Designing a minibinder against a mycobacterial DUF732 protein

How do you grip a surface with so few side chains to hold? This site on a DUF732 domain-containing protein from Mycobacterium sp. 1245111.1 is largely helical and rich in glycine and alanine, with tyrosines and charged residues nearby. A binder must fit against shallow patches while accommodating the polar groups around them.

The target: MGATLTAIALQGLLWFSTPTAHADPIDDRFLAALQSRQITYKSAEAAIAAAHQVCTELGEGRTKADVAQEVIDRSGLDPYHAGYFVGASVGAYCPQFSD

The 78-residue starting binder: SEDEEILDAVEFIAKYFNPKELIKFIIIILKAKKKKKKKKKLKKLARKLEKLIRKNTKKGKEFRRMLRRALRAVLRAA

Modelled complex:
């Protein structure tokens, strides 16, 4: 009983759990776009979560310039990297907000 | 160089930002590159760039090329 739990722990036992994000092709392309500009992030999950937050804020009616300023404030990215982040987020996850 | 990175980023975000938002954010980028006491020169350059963006009726790649050239000139003058 106990030994099987250890061996199977990697099954995502605690996979009671919601499905975890495996490499989604969209996520891979998004992260590759950030890496191509040497934009650093704490983790892939944090970068992806921040990208979805960009889309949520745009859906609430905020402008891309205001959302990009907030990215600057939260992440400390240079403004041009923050603008790139917003553009990449829109392109990957919420292209309906492209103008 | 940093100028080239700025140019690449702005050309990219022009795909997603409408002209009003694009101008607003370019001003943010330029302010971060220059100290506040150079605001008069920056203001003149930003107005020139704004006029070019508003005048443009083309979309896509041709607009982004024009924007890149105009912004390069602003960065060199700043």
């Amino acid at each position: 009983m106990g030994a099987t739990l250890t061996a199977i722990a990697l099954q995502g036992l605690l996979w009671f759990s919601t499905p975890t994000a495996h490499a989604d092709p969209i996520d891979d392309r998004f992260l590759a776009a950030l890496q191509s500009r040497q934009i650093t992030y704490k983790s892939a999950e944090a970068a992806i979560a921040a990208a979805h937050q960009v889309c949520t804020e745009l859906g609430e009616g905020r402008t891309k310039a205001d959302v990009a300023q907030e990215v600057i404030d939260r992440s400390g990215l240079d403004p041009y990297h923050a603008g790139y982040f917003v553009g990449a987020s829109v392109g990957a996850y919420c292209p309906q907000f492209s103008d | 160089s940093e100028d080239e990175e700025i140019l690449d980023a702005v050309e990219f975000i022009a795909k997603y930002f409408n002209p009003k938002e694009l101008i607003k954010f370019i001003i943010i980028i330029l302010k971060a590159k220059k100290k506040k006491k150079k605001k008069k020169k920056l203001k003149k350059l930003a107005r020139k760039l704004e006029k070019l963006i508003r005048k443009n009726t083309k979309k896509g790649k041709e607009f982004r090329r024009m924007l890149r050239r105009a912004l390069r000139a602003v960065l060199r003058a700043a």

All structures and changes in binding here are computed, not measured. Each design is made from, and compared with, the best one so far, called the template.

Q: Would E21Y make the binder better?

A: Probably not; it looks far worse. In the binder's second helix, Glu21 rests against the target's Thr63 and Lys64 and hydrogen-bonds to the Lys64 backbone. With tyrosine, no reliable bound arrangement emerges, perhaps because this spot needs an acid.

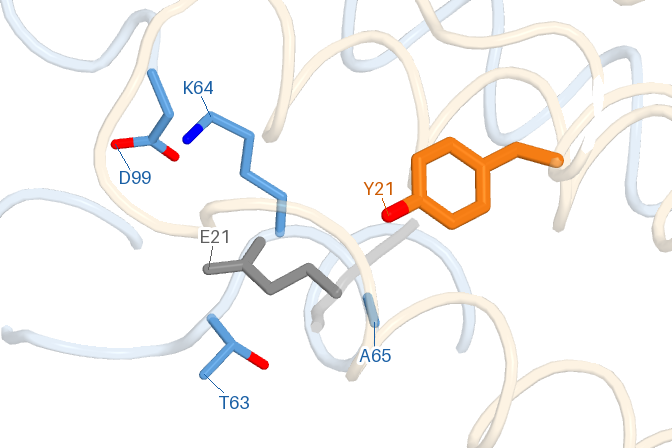
E21Y overlaid on the template's pose near target Thr63 and Lys64, with the old side chain gray, the new one orange and target residues blue. These views use one predicted model apiece and draw its polar contacts as dashes; the text counts only contacts that most of the models share.

Q: Is F17Y predicted to improve on the template?

A: No, it is roughly equal. The binder's loop residue 17 still touches target Lys64 and Val86, and gains a hydrogen bond to the Gly83 backbone. Binder Asn18 loses contact with target Asp99, possibly offsetting that gain. Phenylalanine stays.

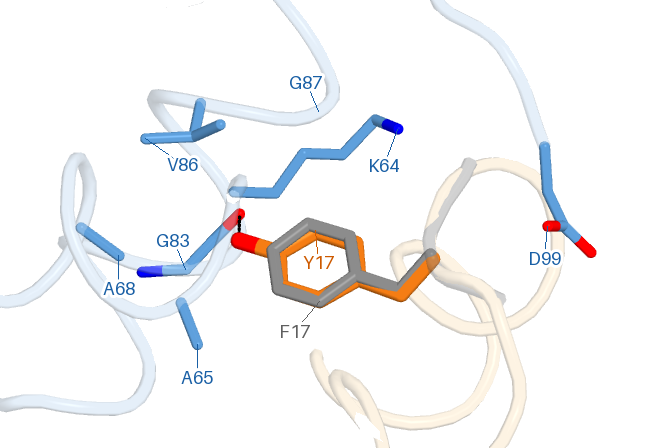
F17Y with target Lys64, Gly83 and Val86.

Q: Does Y16W make the association less stable?

A: Yes, far less stable in the prediction. Tyr16, ending the binder's first helix, covers target Gly87, Val90 and Gly91, while its backbone bonds to Lys64 and Asp99. Tryptophan adds a hydrogen bond to Gly87 and reaches Ser98, but loses Val90 and the Asp99 bond. The larger ring seems a poor fit.

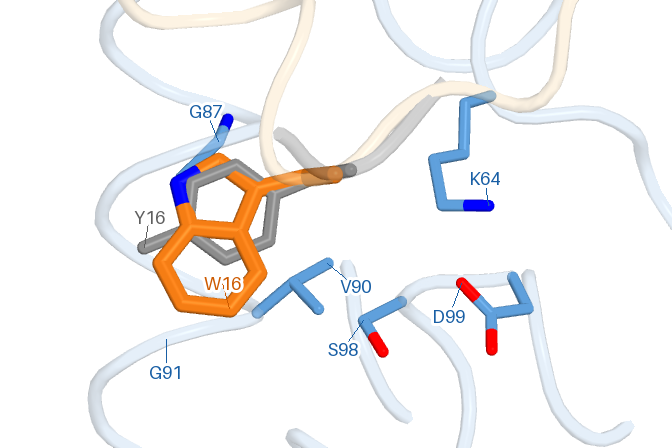
Y16W with target Gly87, Val90, Gly91 and Ser98.

Q: Does F25L tend to improve or spoil binding?

A: It is predicted to improve it. In the binder's second helix, Phe25 touches target Ala65, Ala68, Ile72, Pro79 and Gly83; leucine keeps only Gly83. Binder Ile13 gains target Tyr84, while binder Lys24 loses its salt bridge to target Asp66. The contacts don't explain the gain, though a smaller residue may ease the fit. This becomes the template.

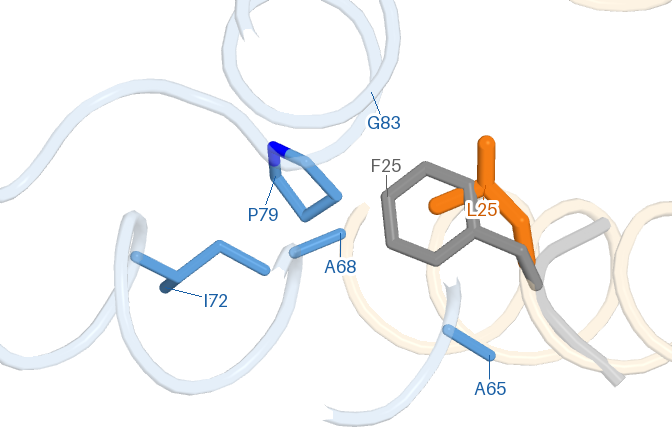
F25L with target Ala65, Ala68, Ile72, Pro79 and Gly83.

Q: Would I13N make the binder better?

A: Probably, yes. Ile13, in the binder's first helix, lies against target Gly83 and Tyr84. Asparagine trades that packing for a hydrogen bond to the Gly83 backbone. Glycine leaves its backbone accessible, which plausibly suits a small amide. The change carries forward.

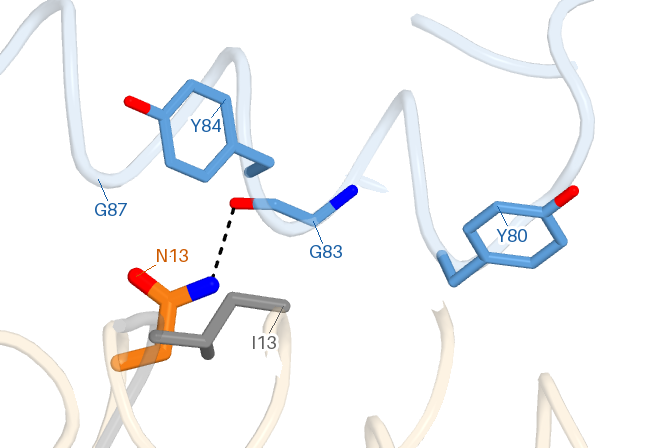
I13N with target Gly83 and Tyr84.

Q: Is I27V expected to beat the template?

A: No, the two are about level. Neither side chain at this position in the binder's second helix makes lasting contact with the target, so one methyl group probably matters little. Isoleucine stays.

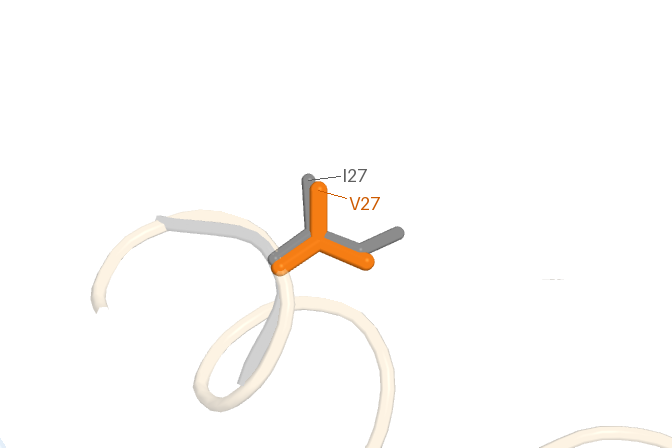
I27V, with no target residue close enough to draw.

Q: Does Y16H destabilize the complex?

A: Yes, severely, by prediction. Histidine keeps both backbone bonds and hydrogen-bonds to target Ser98, but loses Val90 and Gly91. Binder Glu21 also lets go of target Lys64, including a salt bridge present in the template. A new polar contact apparently cannot replace tyrosine's coverage.

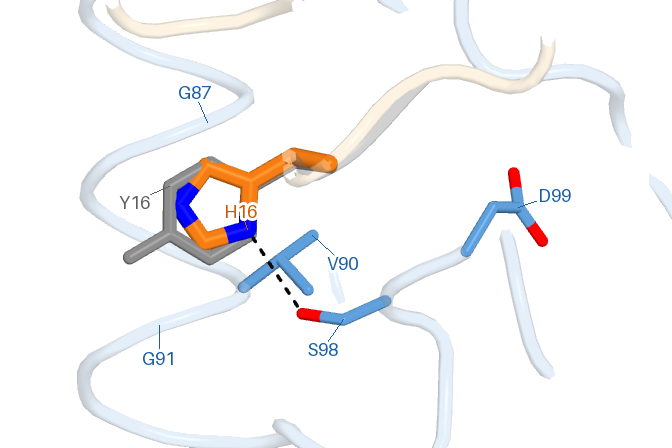
Y16H with target Val90, Gly91 and Ser98.

Q: Do I6E, Y16R and F17W together improve or spoil binding?

A: They are predicted to spoil it badly. Charged residues replace the binder's Ile6, which meets target Tyr80, and its Tyr16, while the ring beside target Val86 grows. The complex has no dependable structure, and no single change can be blamed.

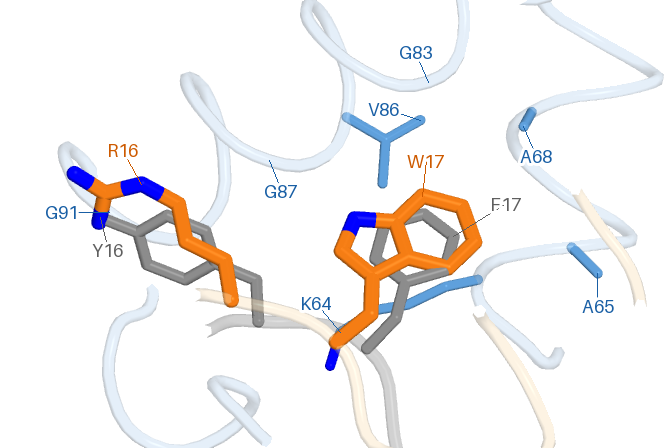
Y16R and F17W with target Lys64, Val86, Gly87 and Gly91.

Q: Would E21N make a better binder?

A: Probably not; it looks much worse, with no trustworthy binding geometry. Asparagine is shorter and neutral, so it cannot keep the salt bridge to target Lys64. Together with E21Y, this suggests that glutamate's charge, and perhaps its reach, matters.

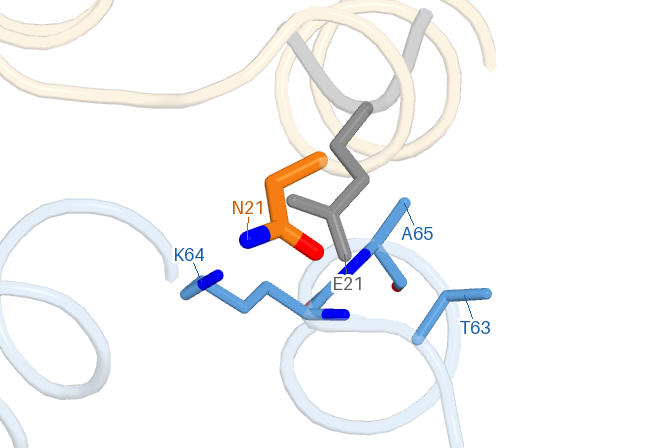
E21N overlaid on the template's pose near target Thr63, Lys64 and Ala65.

Q: Is I6Y predicted to be an improvement?

A: No, it is a large step backward. Ile6, in the binder's first helix, nestles against target Tyr80. With tyrosine, the binder's placement becomes uncertain; a second large ring may crowd the spot.

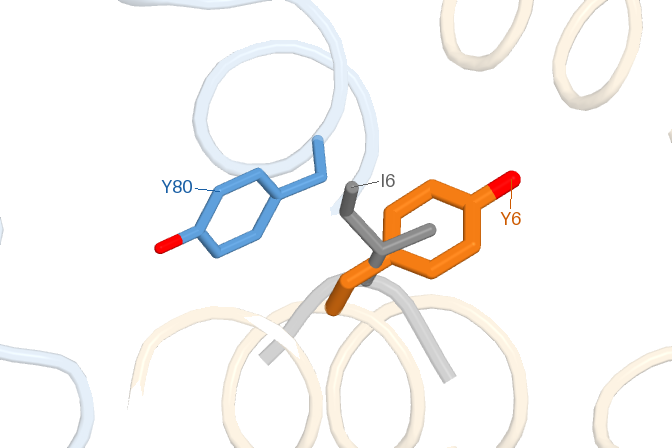
I6Y with target Tyr80.

Q: Does Y16Q make the association less stable?

A: Yes, it is modelled as far less stable, with no convincing docked position. A flexible, polar glutamine presumably cannot cover target Gly87, Val90 and Gly91 as a flat ring does.

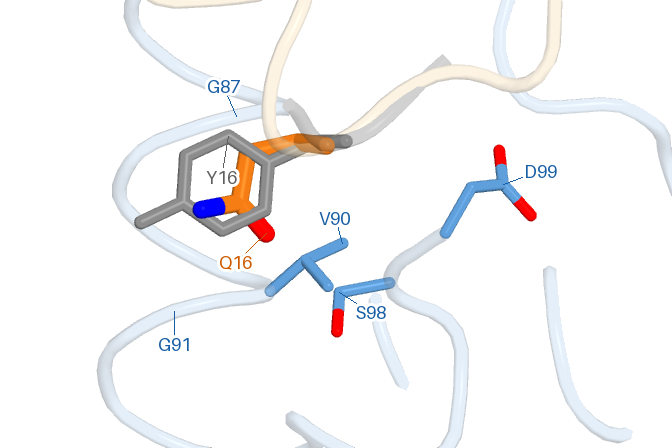
Y16Q with target Gly87, Val90 and Gly91.

Q: Do N13Y, A14I and F17Y help or harm binding?

A: They are expected to harm it greatly, and the binder finds no clear seat. Its Asn13, bonded to target Gly83, gives way to a bulky ring, while its Ala14 has no steady target contact to lose. F17Y alone was neutral on an earlier template, so position 13 is a suspect, but nothing isolates it.

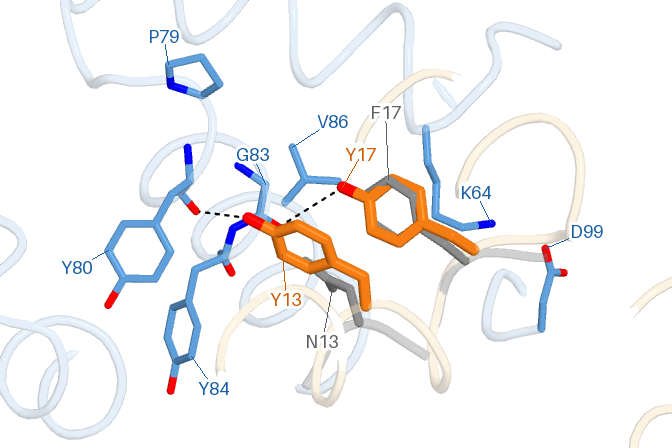
N13Y and F17Y with target Gly83, Tyr84 and Val86.

Q: Would D8Y make the binder better?

A: Probably not; it looks unchanged. Asp8, in the binder's first helix, forms a salt bridge with target Arg37. Tyrosine instead leans on Arg37 and Tyr84, and binder Glu5 takes over the bridge, losing its hydrogen bond to target Tyr80. The exchanges seem to cancel, and aspartate stays.

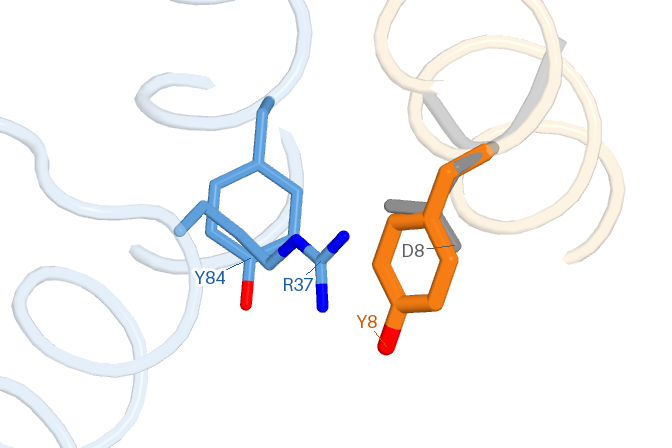
D8Y with target Arg37 and Tyr84.

Q: Are A14L, N18S and A46G predicted to improve on the template?

A: Yes, they are an improvement. In the binder's loop, Asn18 only grazes target Asp99, whereas serine sits against it. Binder Glu5 also gains a hydrogen bond to target His81. Positions 14 and 46, in the first and third helices, make no regular target contact. The credit cannot be divided, and all three enter the template.

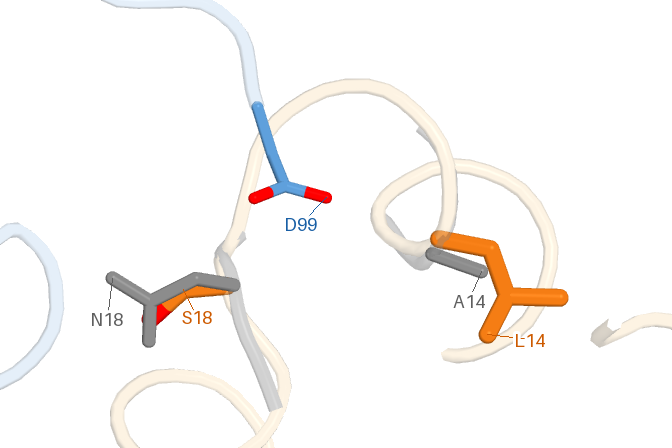
N18S and A14L with target Asp99.

Q: Does Y16L weaken the association?

A: Yes, the predicted loss is large. Leucine keeps both backbone bonds and touches target Gly87, but misses Val90 and Gly91. Binder Glu5 also loses its bond to target His81. Hydrophobicity alone appears insufficient without tyrosine's shape and reach.

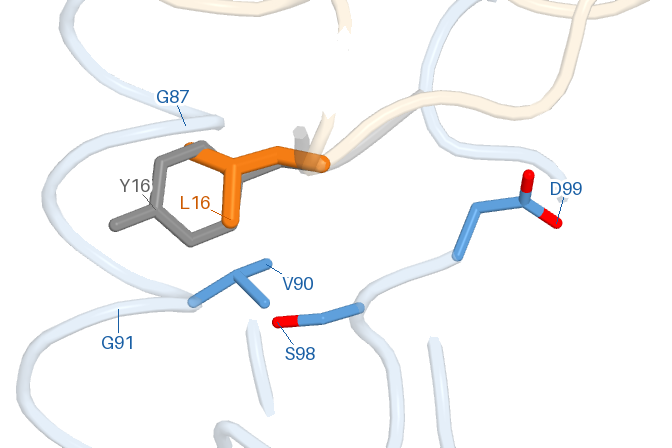
Y16L with target Gly87, Val90 and Gly91.

Q: Do E5A, L49I and E50V improve or spoil binding?

A: Neither, according to the prediction. Alanine at binder position 5 still touches target Tyr80 but cannot bond to His81, hinting that this bond is dispensable. The other two changes, in the third helix, have no stable target contacts. The template stands.

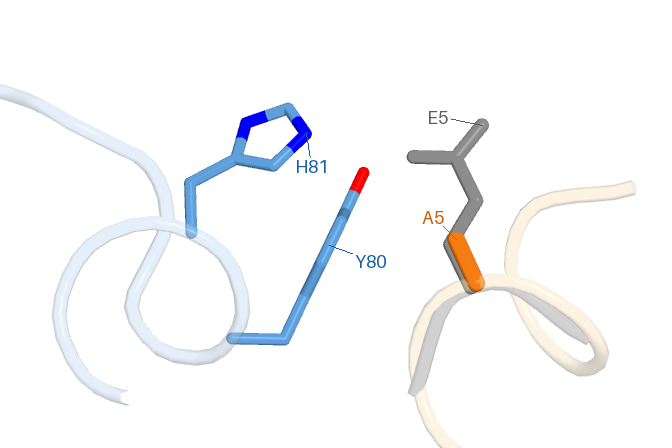
E5A with target Tyr80 and His81.

Q: Would E2I make the binder better?

A: Probably not; it looks worse. Glu2, near the binder's N-terminus, touches target Tyr80 but lies close to the like-charged Asp78. Isoleucine removes that repulsion yet loses the Tyr80 contact, and binder Glu5 loses its bond to target His81. The lost contacts may outweigh the relief, so glutamate stays.

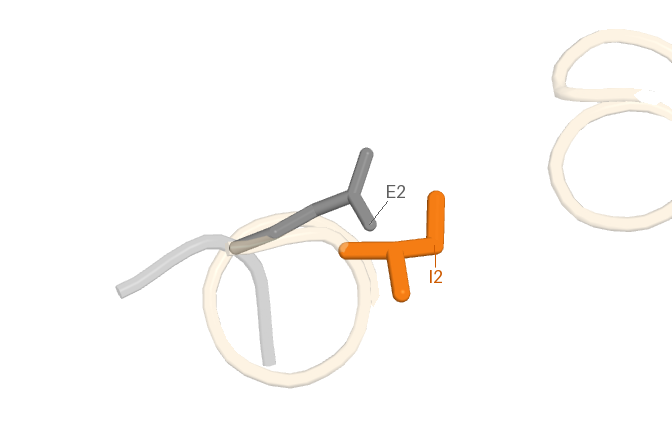
E2I, with the old binder overlaid on the new pose and no target residue close enough to draw.

The best design overall carries I13N, A14L, N18S, F25L and A46G. It is predicted to bind far better than the starting binder, with a confidently modelled interface.

Its sequence: SEDEEILDAVEFNLKYFSPKELIKLIIIILKAKKKKKKKKKLKKLGRKLEKLIRKNTKKGKEFRRMLRRALRAVLRAA

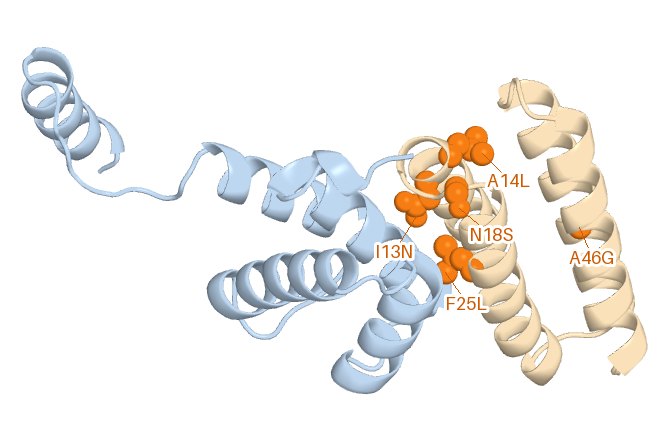
The final complex, with the target pale blue, the binder pale orange and the changed side chains as orange spheres.

So what does this target want? The predictions favor tyrosine at binder position 16, spanning target Gly87, Val90 and Gly91, and glutamate at 21, paired with target Lys64. They favor a small hydrogen-bonding amide at 13 and leucine over phenylalanine at 25, both facing target Gly83. Position 6 does best with compact isoleucine against target Tyr80, and position 2 with glutamate.

Binder position 17 accepts phenylalanine or tyrosine, and position 8 aspartate or tyrosine. The binder's Phe12, Ile28, Ile29 and Ala32 add nonpolar packing, and its Ser18 and Lys59 meet target Asp99, though none is tested alone.

The predictions argue against replacing the binder's Tyr16 or Glu21, adding a ring at 6, or assuming that more contacts mean tighter binding.